Edits to a minibinder against lumazine synthase

The target, 6,7-dimethyl-8-ribityllumazine synthase from Sulfurihydrogenibium sp.: MNIVEGKLSAEGLKFGIVVGRFNSFITERLLEGAIDCILRHGGSKENIEIVKVPGSFEIPLTAKKLAKSGKYDAVICLGAVIRGSTPHFDYVANEVTKGIAQVSLETEVPIGYGILTTDTIEQAVERAGTKMGNKGFDAAMVAIEMANVLKSIG

The starting design, a 67-residue minibinder: QFEFKTEFRRDLARNLKDAAKRYKREGYTPEDASRRALKLLRRIGEDNPSVRKAIMMHFDYFLEQIQ

A model of the two together, with the target as the first chain:
């Protein structure tokens, strides 16, 4: 029996991060969490590229551009869709999720999913907190592990 | 840069006003709803110096929006 697992080491890994500006009081917290995760796992700031886009709807296209470039070991997508403040909430949340999944499958580049889709702003704040309660941190963790898993599959 | 600051202020103010309206629907008095919205604003600035700095830059504006 051969078990393949990805180490939680970001050393030498390159990341493209797409972050939406809509609800930036949340998404900036997600971005800091993602960066903190990468650095705590041995990553380097010079291996991180950050692309800011207007909102979550623009994330899948941008993620596809980054993934197809061949420059990154993983992509991380960060955004905040809050039902009370986001027109067409269900449409945006669904389109972003489907688009990101399609990009990952099409390109075979792992994508850390850090899009908050919450009913209230308090829920978003709770999930964009310190390291253990930050969706951006969690998305980066998945991106690190999956980058290493995929490198091991051969 | 200018558009980013405008978007930050607009988005946060909208969410604070929406939260205050929700608190009132949950049975809080207008004063209590505003106090809770202010507490939420402070919490949003916790643990992130950049967000806190942006909040403080526009603090009076946010206070006006939740009253």

The site centered on two helical stretches of the target, one bearing Phe25 and Arg29, the other Ile121, Glu122 and Val125. Loops carrying Arg21, Asn23, Ser85 and Thr130 bordered them. The binder met this surface mainly through its first two helices and the loop after the second.

All structures and outcomes here were computed, not measured, and real binding may differ. Each variant was made from, and compared with, the best design so far, called the template. Edited residues always belong to the binder.

(1) With Ala19→Val and Arg22→Leu, both in the first helix, the variant was predicted to bind far more weakly. It could not be placed reliably on the target. Ala19 had only grazed target Ile121, while Arg22 had lain against Thr120 and formed a salt bridge with Glu122. Added bulk or the lost charge pair could have been responsible.

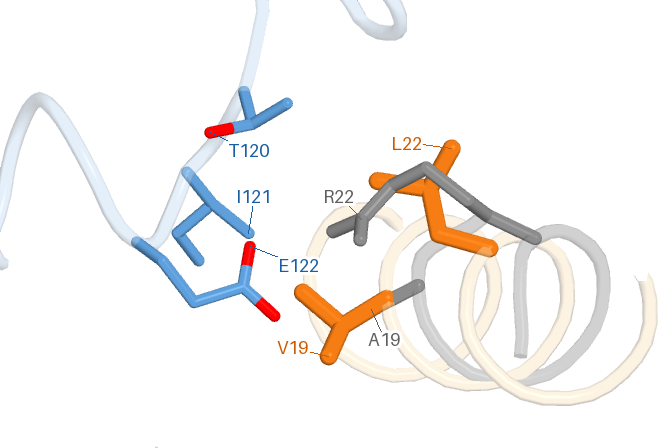
Ala19→Val and Arg22→Leu overlaid on the template's pose near target Thr120, Ile121 and Glu122, with old side chains gray, new ones orange and target residues blue. Dashes in these pictures mark polar contacts in a single prediction; the text goes by what most predictions agree on, which may be fewer bonds.

(2) The pair Asn15→Gly and Arg22→Tyr scored about level with the template and was not kept. Asn15 had hydrogen-bonded to target Asn23 and Ser85 and touched Phe25 and Ile121. In a shifted pose, the Gly15 backbone bonded to Ser24, and Tyr22 met Ile82 and Ile121, bonding to the latter's backbone. Binder Leu16 and Ala19 now reached target Phe25, while Phe8 left it and Glu7 lost its salt bridge to Arg21. One set of contacts had apparently been traded for a comparable one.

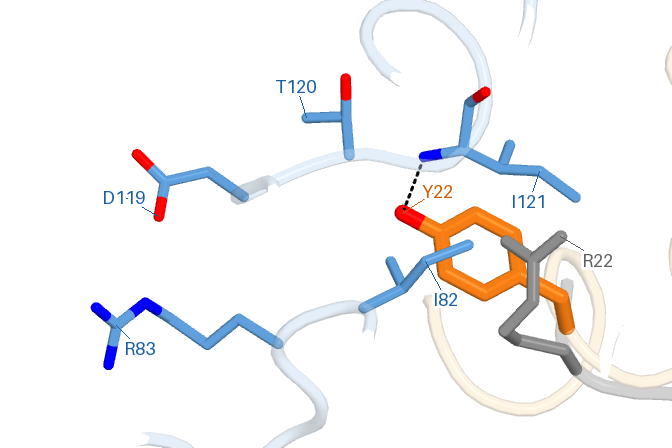
Arg22→Tyr near target Ile82, Thr120 and Ile121, with the old binder overlaid on the new pose.

(3) Asn15→Asp alone was predicted to destabilize the complex greatly, leaving no dependable pose. Aspartate is nearly the size of asparagine but is charged and cannot donate a side-chain hydrogen bond. A carboxylate beside target Phe25 and Ile121 was probably costly to shield from water, a cost glycine would not have incurred.

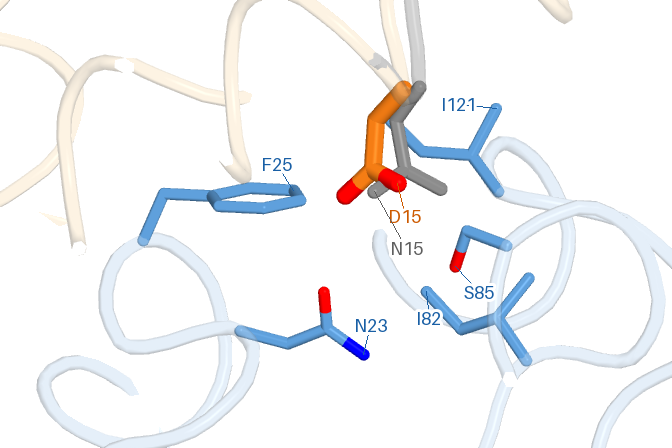
Asn15→Asp overlaid on the template's pose among target Asn23, Phe25, Ser85 and Ile121.

(4) Leu12→Ile together with Arg14→His, in the first helix, scored below the template. Ile12 kept the contact with target Phe25. His14 stayed against Ser85 and added hydrogen bonds to the backbone of the Gly84–Ser85 loop. Elsewhere, binder Asp18 reached Gly84, but Phe8, Ile44 and Asp47 lost touch with target Ser24, Val125 and Thr130, respectively. These losses may have outweighed the local gains.

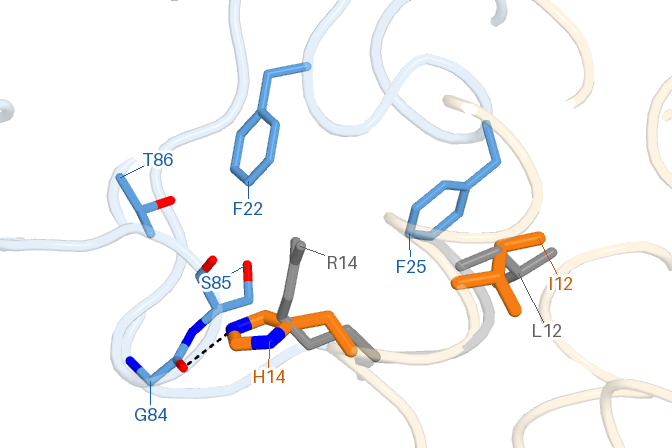
Arg14→His and Leu12→Ile beside target Phe25, Gly84 and Ser85.

(5) Predicted binding was essentially unchanged by the loop edits Phe4→Tyr and Thr29→Ser, and the template stood. Phe4 had rested on target Ser24 and Glu28, whereas Tyr4 lay against Arg21. Binder position 29 had no lasting target contact in either form. The ring near the N-terminus seemed able to change partners at little cost.

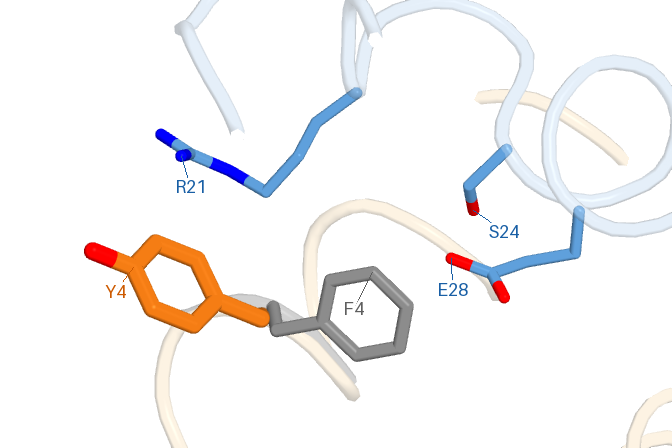
Phe4→Tyr near target Arg21, Ser24 and Glu28.

(6) Leu40→Arg, in the second helix, was predicted to bind much worse. No trustworthy complex emerged. Leu40 had fitted against target Ile121 and Glu122. Although arginine might seem a natural partner for the glutamate, its long, charged side chain probably suited the nonpolar contact with Ile121 poorly.

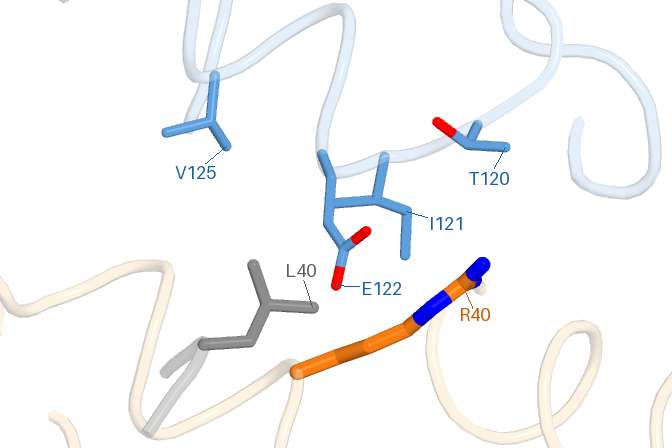
Leu40→Arg beside target Ile121, Glu122 and Val125.

(7) Glu46→Asp, in the loop after the second helix, left the complex's predicted stability about the same and was not retained. Both residues hydrogen-bonded to target Arg29 through their own backbone, which plausibly explained why shortening the side chain mattered so little.

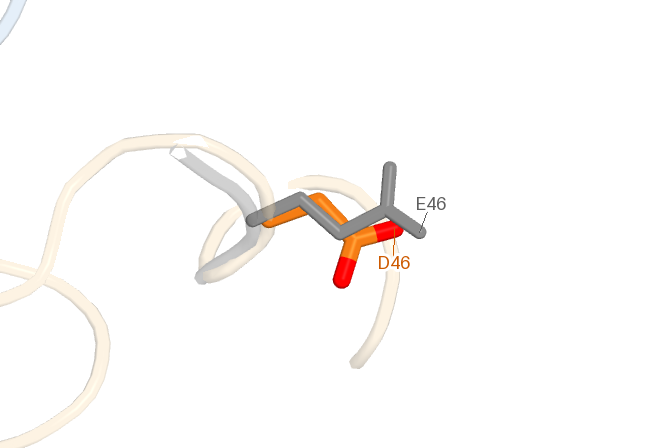
Glu46→Asp, with no target residue near enough to be drawn.

(8) Ala19→Arg scored far below the template. The binder's position on the target became uncertain. Alanine's slight contact with target Ile121 may have marked a tight space that only a small residue could occupy, a reading consistent with the valine in variant 1.

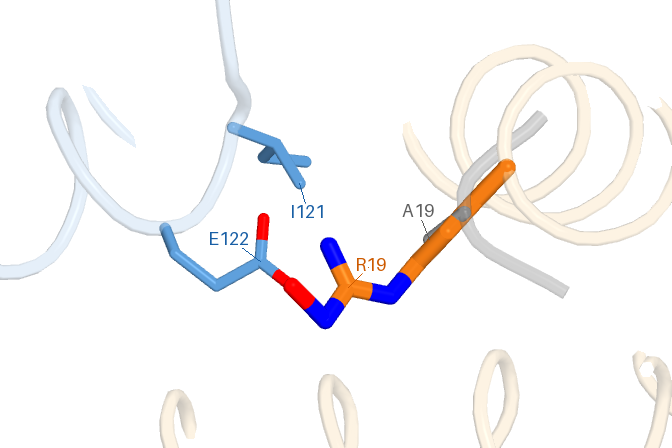
Ala19→Arg near target Ile121 and Glu122.

(9) The variant carrying Leu12→Met and Glu46→Trp was predicted to bind more weakly. Met12 still touched target Phe25. Trp46 lay against Phe25 and Arg29 but gave up the backbone hydrogen bond, and its neighbors Asp47 and Asn48 lost their contacts with target Thr130 and Arg29. The bulky ring may have displaced the loop, although the methionine could also have contributed.

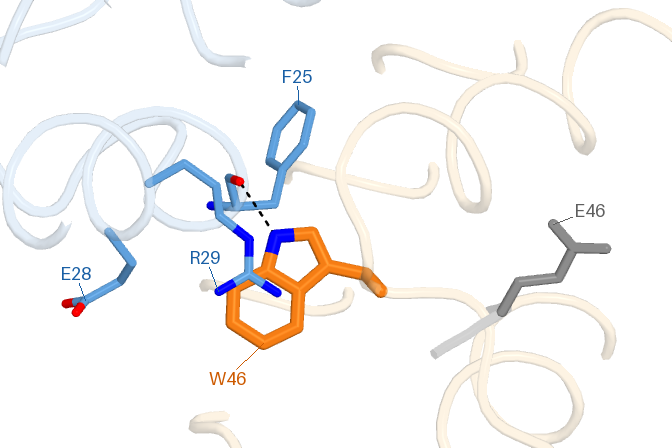
Glu46→Trp near target Phe25, Glu28 and Arg29, with the old binder overlaid on the new pose.

(10) Tyr23→Thr, in the first helix, was predicted to destabilize the complex severely. The model found no convincing arrangement for the two chains. Tyr23 had both leaned on target Glu122 and hydrogen-bonded to it. Threonine also has a hydroxyl, but was probably too short to make either contact.

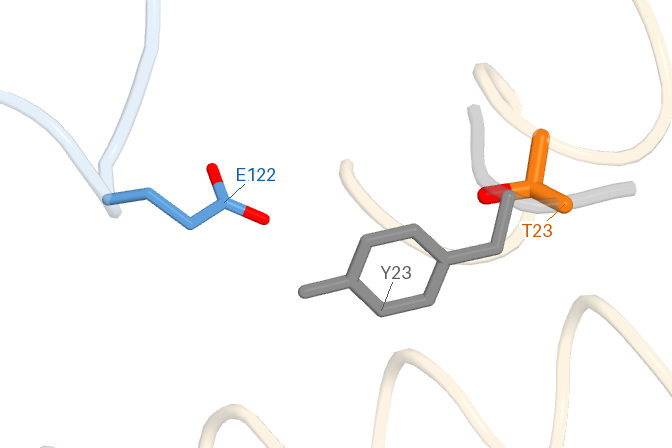
Tyr23→Thr beside target Glu122.

(11) Combining Glu7→Tyr and Arg14→Ala in the first helix gave a variant predicted to bind worse. Tyr7 touched target Arg21 but could not reproduce the glutamate's salt bridge, and Ala14 no longer reached Ser85. Either loss could have accounted for the decline.

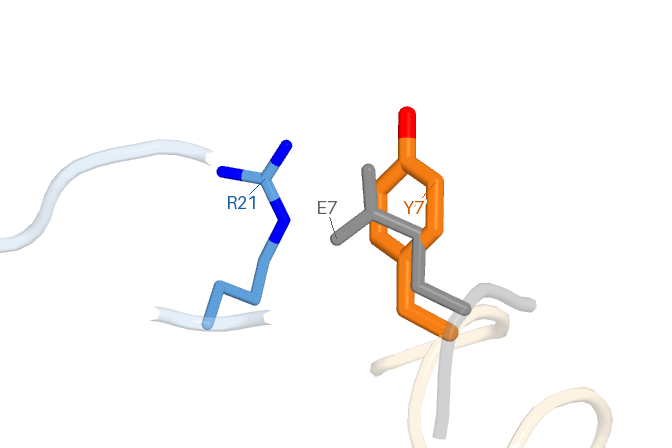
Glu7→Tyr beside target Arg21.

(12) Ile44→Asp, at the end of the second helix, together with Glu46→Trp scored far below the template. No reliable pose remained. Ile44 had spanned target Phe25 and Val125 while its backbone bonded to Arg29. The tryptophan had still allowed a pose in variant 9, so a charge in this hydrophobic patch was the likelier cause, though it was not tested alone.

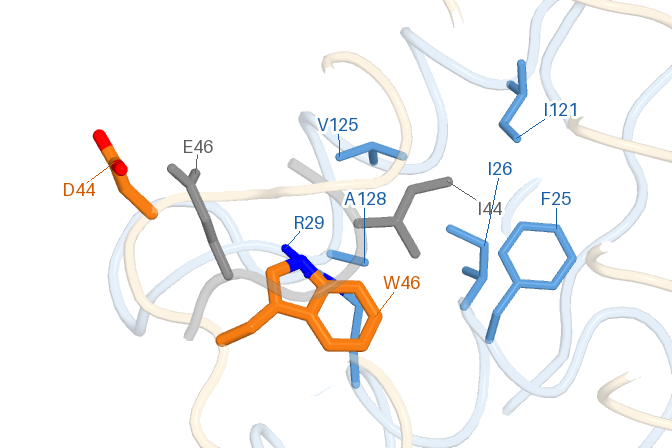
Ile44→Asp and Glu46→Trp overlaid on the template's pose near target Phe25, Arg29, Ile121 and Val125.

(13) Glu7→Gln with Ala19→Ile was predicted to bind much more weakly, and its placement was unresolved. Glutamine removed the charge that had paired with target Arg21, and isoleucine added bulk next to Ile121. The result matched the other enlargements of Ala19, but the two edits could not be separated.

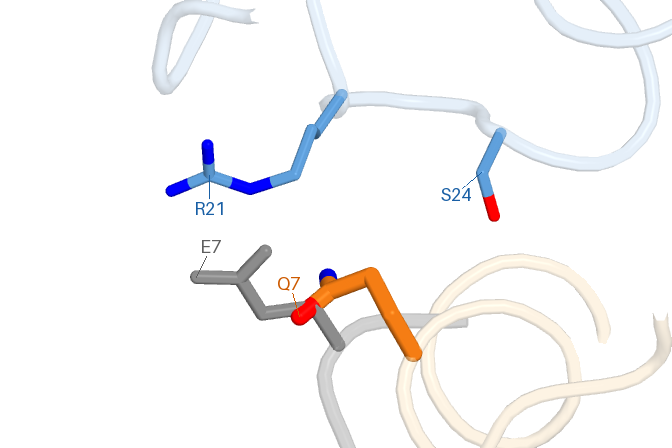
Glu7→Gln near target Arg21 and Ser24.

(14) Asn48→Ser, in the loop before the third helix, was predicted to bind more tightly. Serine preserved the contact with target Arg29 and added a hydrogen bond to Glu32, which binder Ser50 now bonded to as well. The shorter side chain may have let the loop settle where both hydroxyls could reach the carboxylate. This variant became the template.

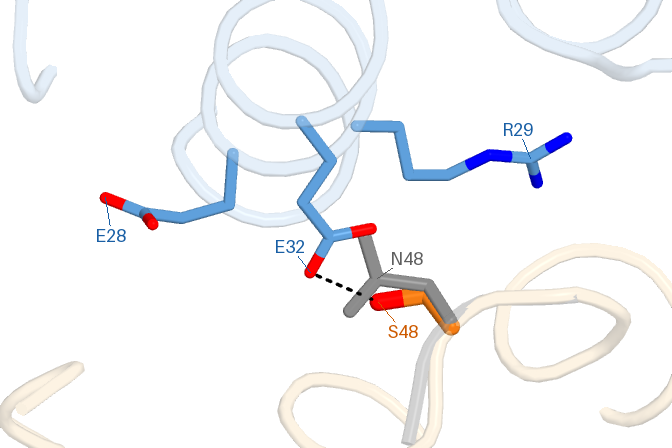
Asn48→Ser near target Glu28, Arg29 and Glu32.

(15) Asp47→Arg, in the same loop, scored below the new template. There, Asp47 had sat against target Thr130 and hydrogen-bonded to it. Arg47 only brushed Thr130 and Glu32. A short hydrogen-bond acceptor appeared to fit this spot better than a long cation.

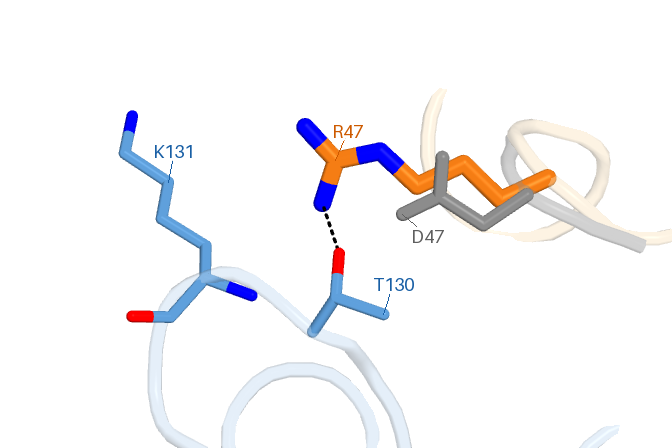
Asp47→Arg near target Thr130 and Lys131.

(16) Much worse binding was predicted for Asn15→Leu with Arg22→Val. The complex could not be modelled with confidence. These nonpolar side chains could form neither the hydrogen bonds to target Asn23 and Ser85 nor the salt bridge to Glu122. Variant 2 had done without those bonds by finding another pose, an option this pair apparently lacked.

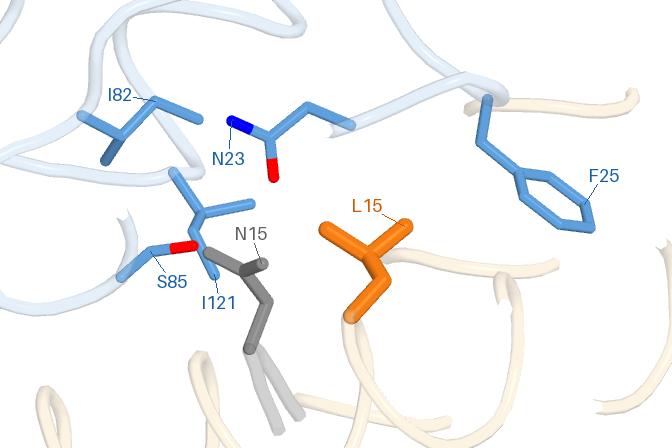
Asn15→Leu among target Asn23, Phe25, Ser85 and Ile121.

(17) Phe8→Tyr and Tyr23→Phe, which added one hydroxyl to the first helix and removed another, were predicted to destabilize the complex greatly. Position 8 moved from target Ser24 and Phe25 to Arg21 and Phe22. Phe23 lacked the hydrogen bond to Glu122 and scarcely reached it. Binder Glu7 also lost its salt bridge, and Asp11 its close fit against target Asn23 and Phe25. New contacts from binder Phe2 and Val51 evidently did not compensate, and neither edit could be singled out.

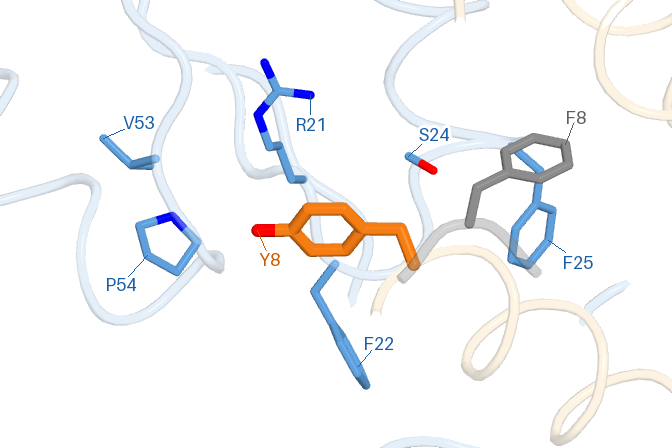
Phe8→Tyr near target Arg21, Phe22, Ser24 and Phe25.

(18) Phe4→His with Ser50→Lys scored above the template. Phe4 had no persistent target contact in this template, whereas His4 lay against Arg21. In the third helix, Lys50 exchanged the serine's hydrogen bond to target Glu32 for a salt bridge with Glu28. The gain came despite the like charge of target Lys52 nearby and the loss of binder Phe8's contact with Ser24. Either edit may have been responsible, and both were carried forward.

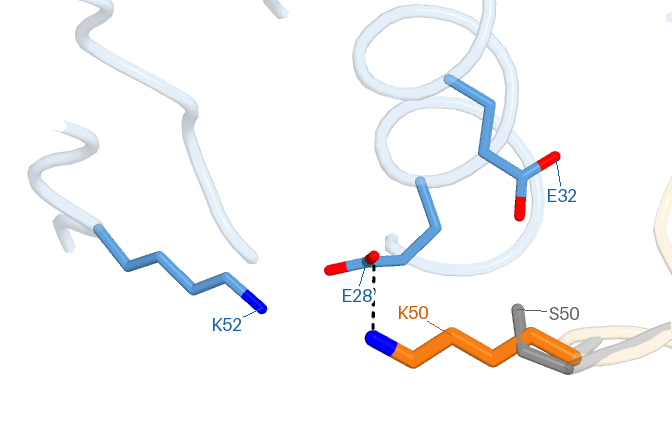
Ser50→Lys near target Glu28, Glu32 and Lys52.

(19) Leu40→Val was predicted to bind about as well as the template and was not adopted. Valine kept the contacts with target Ile121 and Glu122, and binder Lys50 and Val51 gained close contact with Glu28. Taken with variant 6, this suggested that nonpolar character mattered more here than exact size.

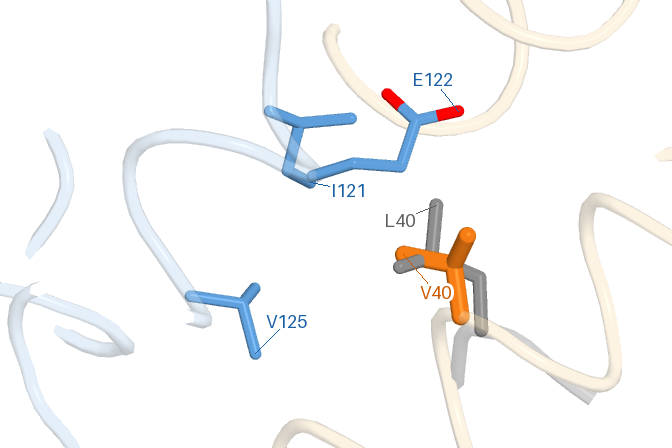
Leu40→Val beside target Ile121, Glu122 and Val125.

The best design overall was variant 18, carrying Phe4→His, Asn48→Ser and Ser50→Lys. It was predicted to bind far better than the starting design, with a confidently modelled interface.

Its sequence: QFEHKTEFRRDLARNLKDAAKRYKREGYTPEDASRRALKLLRRIGEDSPKVRKAIMMHFDYFLEQIQ

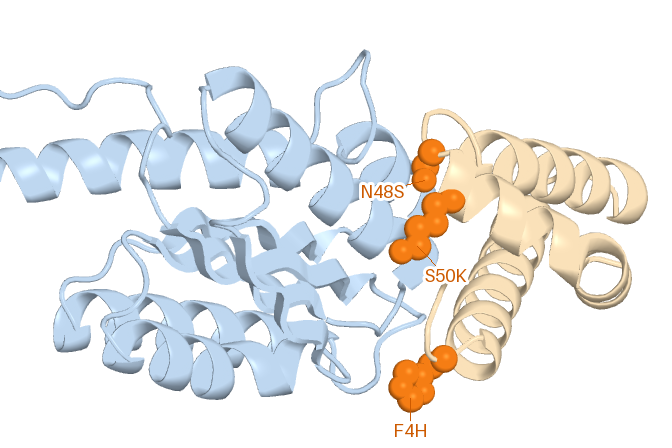
The whole final complex, with the target pale blue, the binder pale orange and the side chains that differ from the start as orange spheres.

The predictions favored a hydrophobic center, with binder Phe8, Leu12, Ile44 and Val51 around target Phe25, Ile44 also on Val125, and leucine or valine at position 40 against Ile121. Binder position 19 did best as alanine. Around this center they favored matched polar partners: binder Glu7 for target Arg21, Asp11 for the Asn23 backbone, Asn15 for Asn23 and Ser85, Arg22 and Tyr23 for Glu122, and Asp47 for Thr130. The gains came at the edge of the site, from a small hydroxyl at position 48 facing target Glu32, and from His4 at Arg21 combined with Lys50 at Glu28.

The predictions argued against aspartate at binder position 15, arginine at 19, 40 or 47, and a short side chain at 23. On the weaker evidence of paired edits, they also disfavored a charge at 44, a bulky ring at 46, branched residues at 19 and loss of the acid at 7.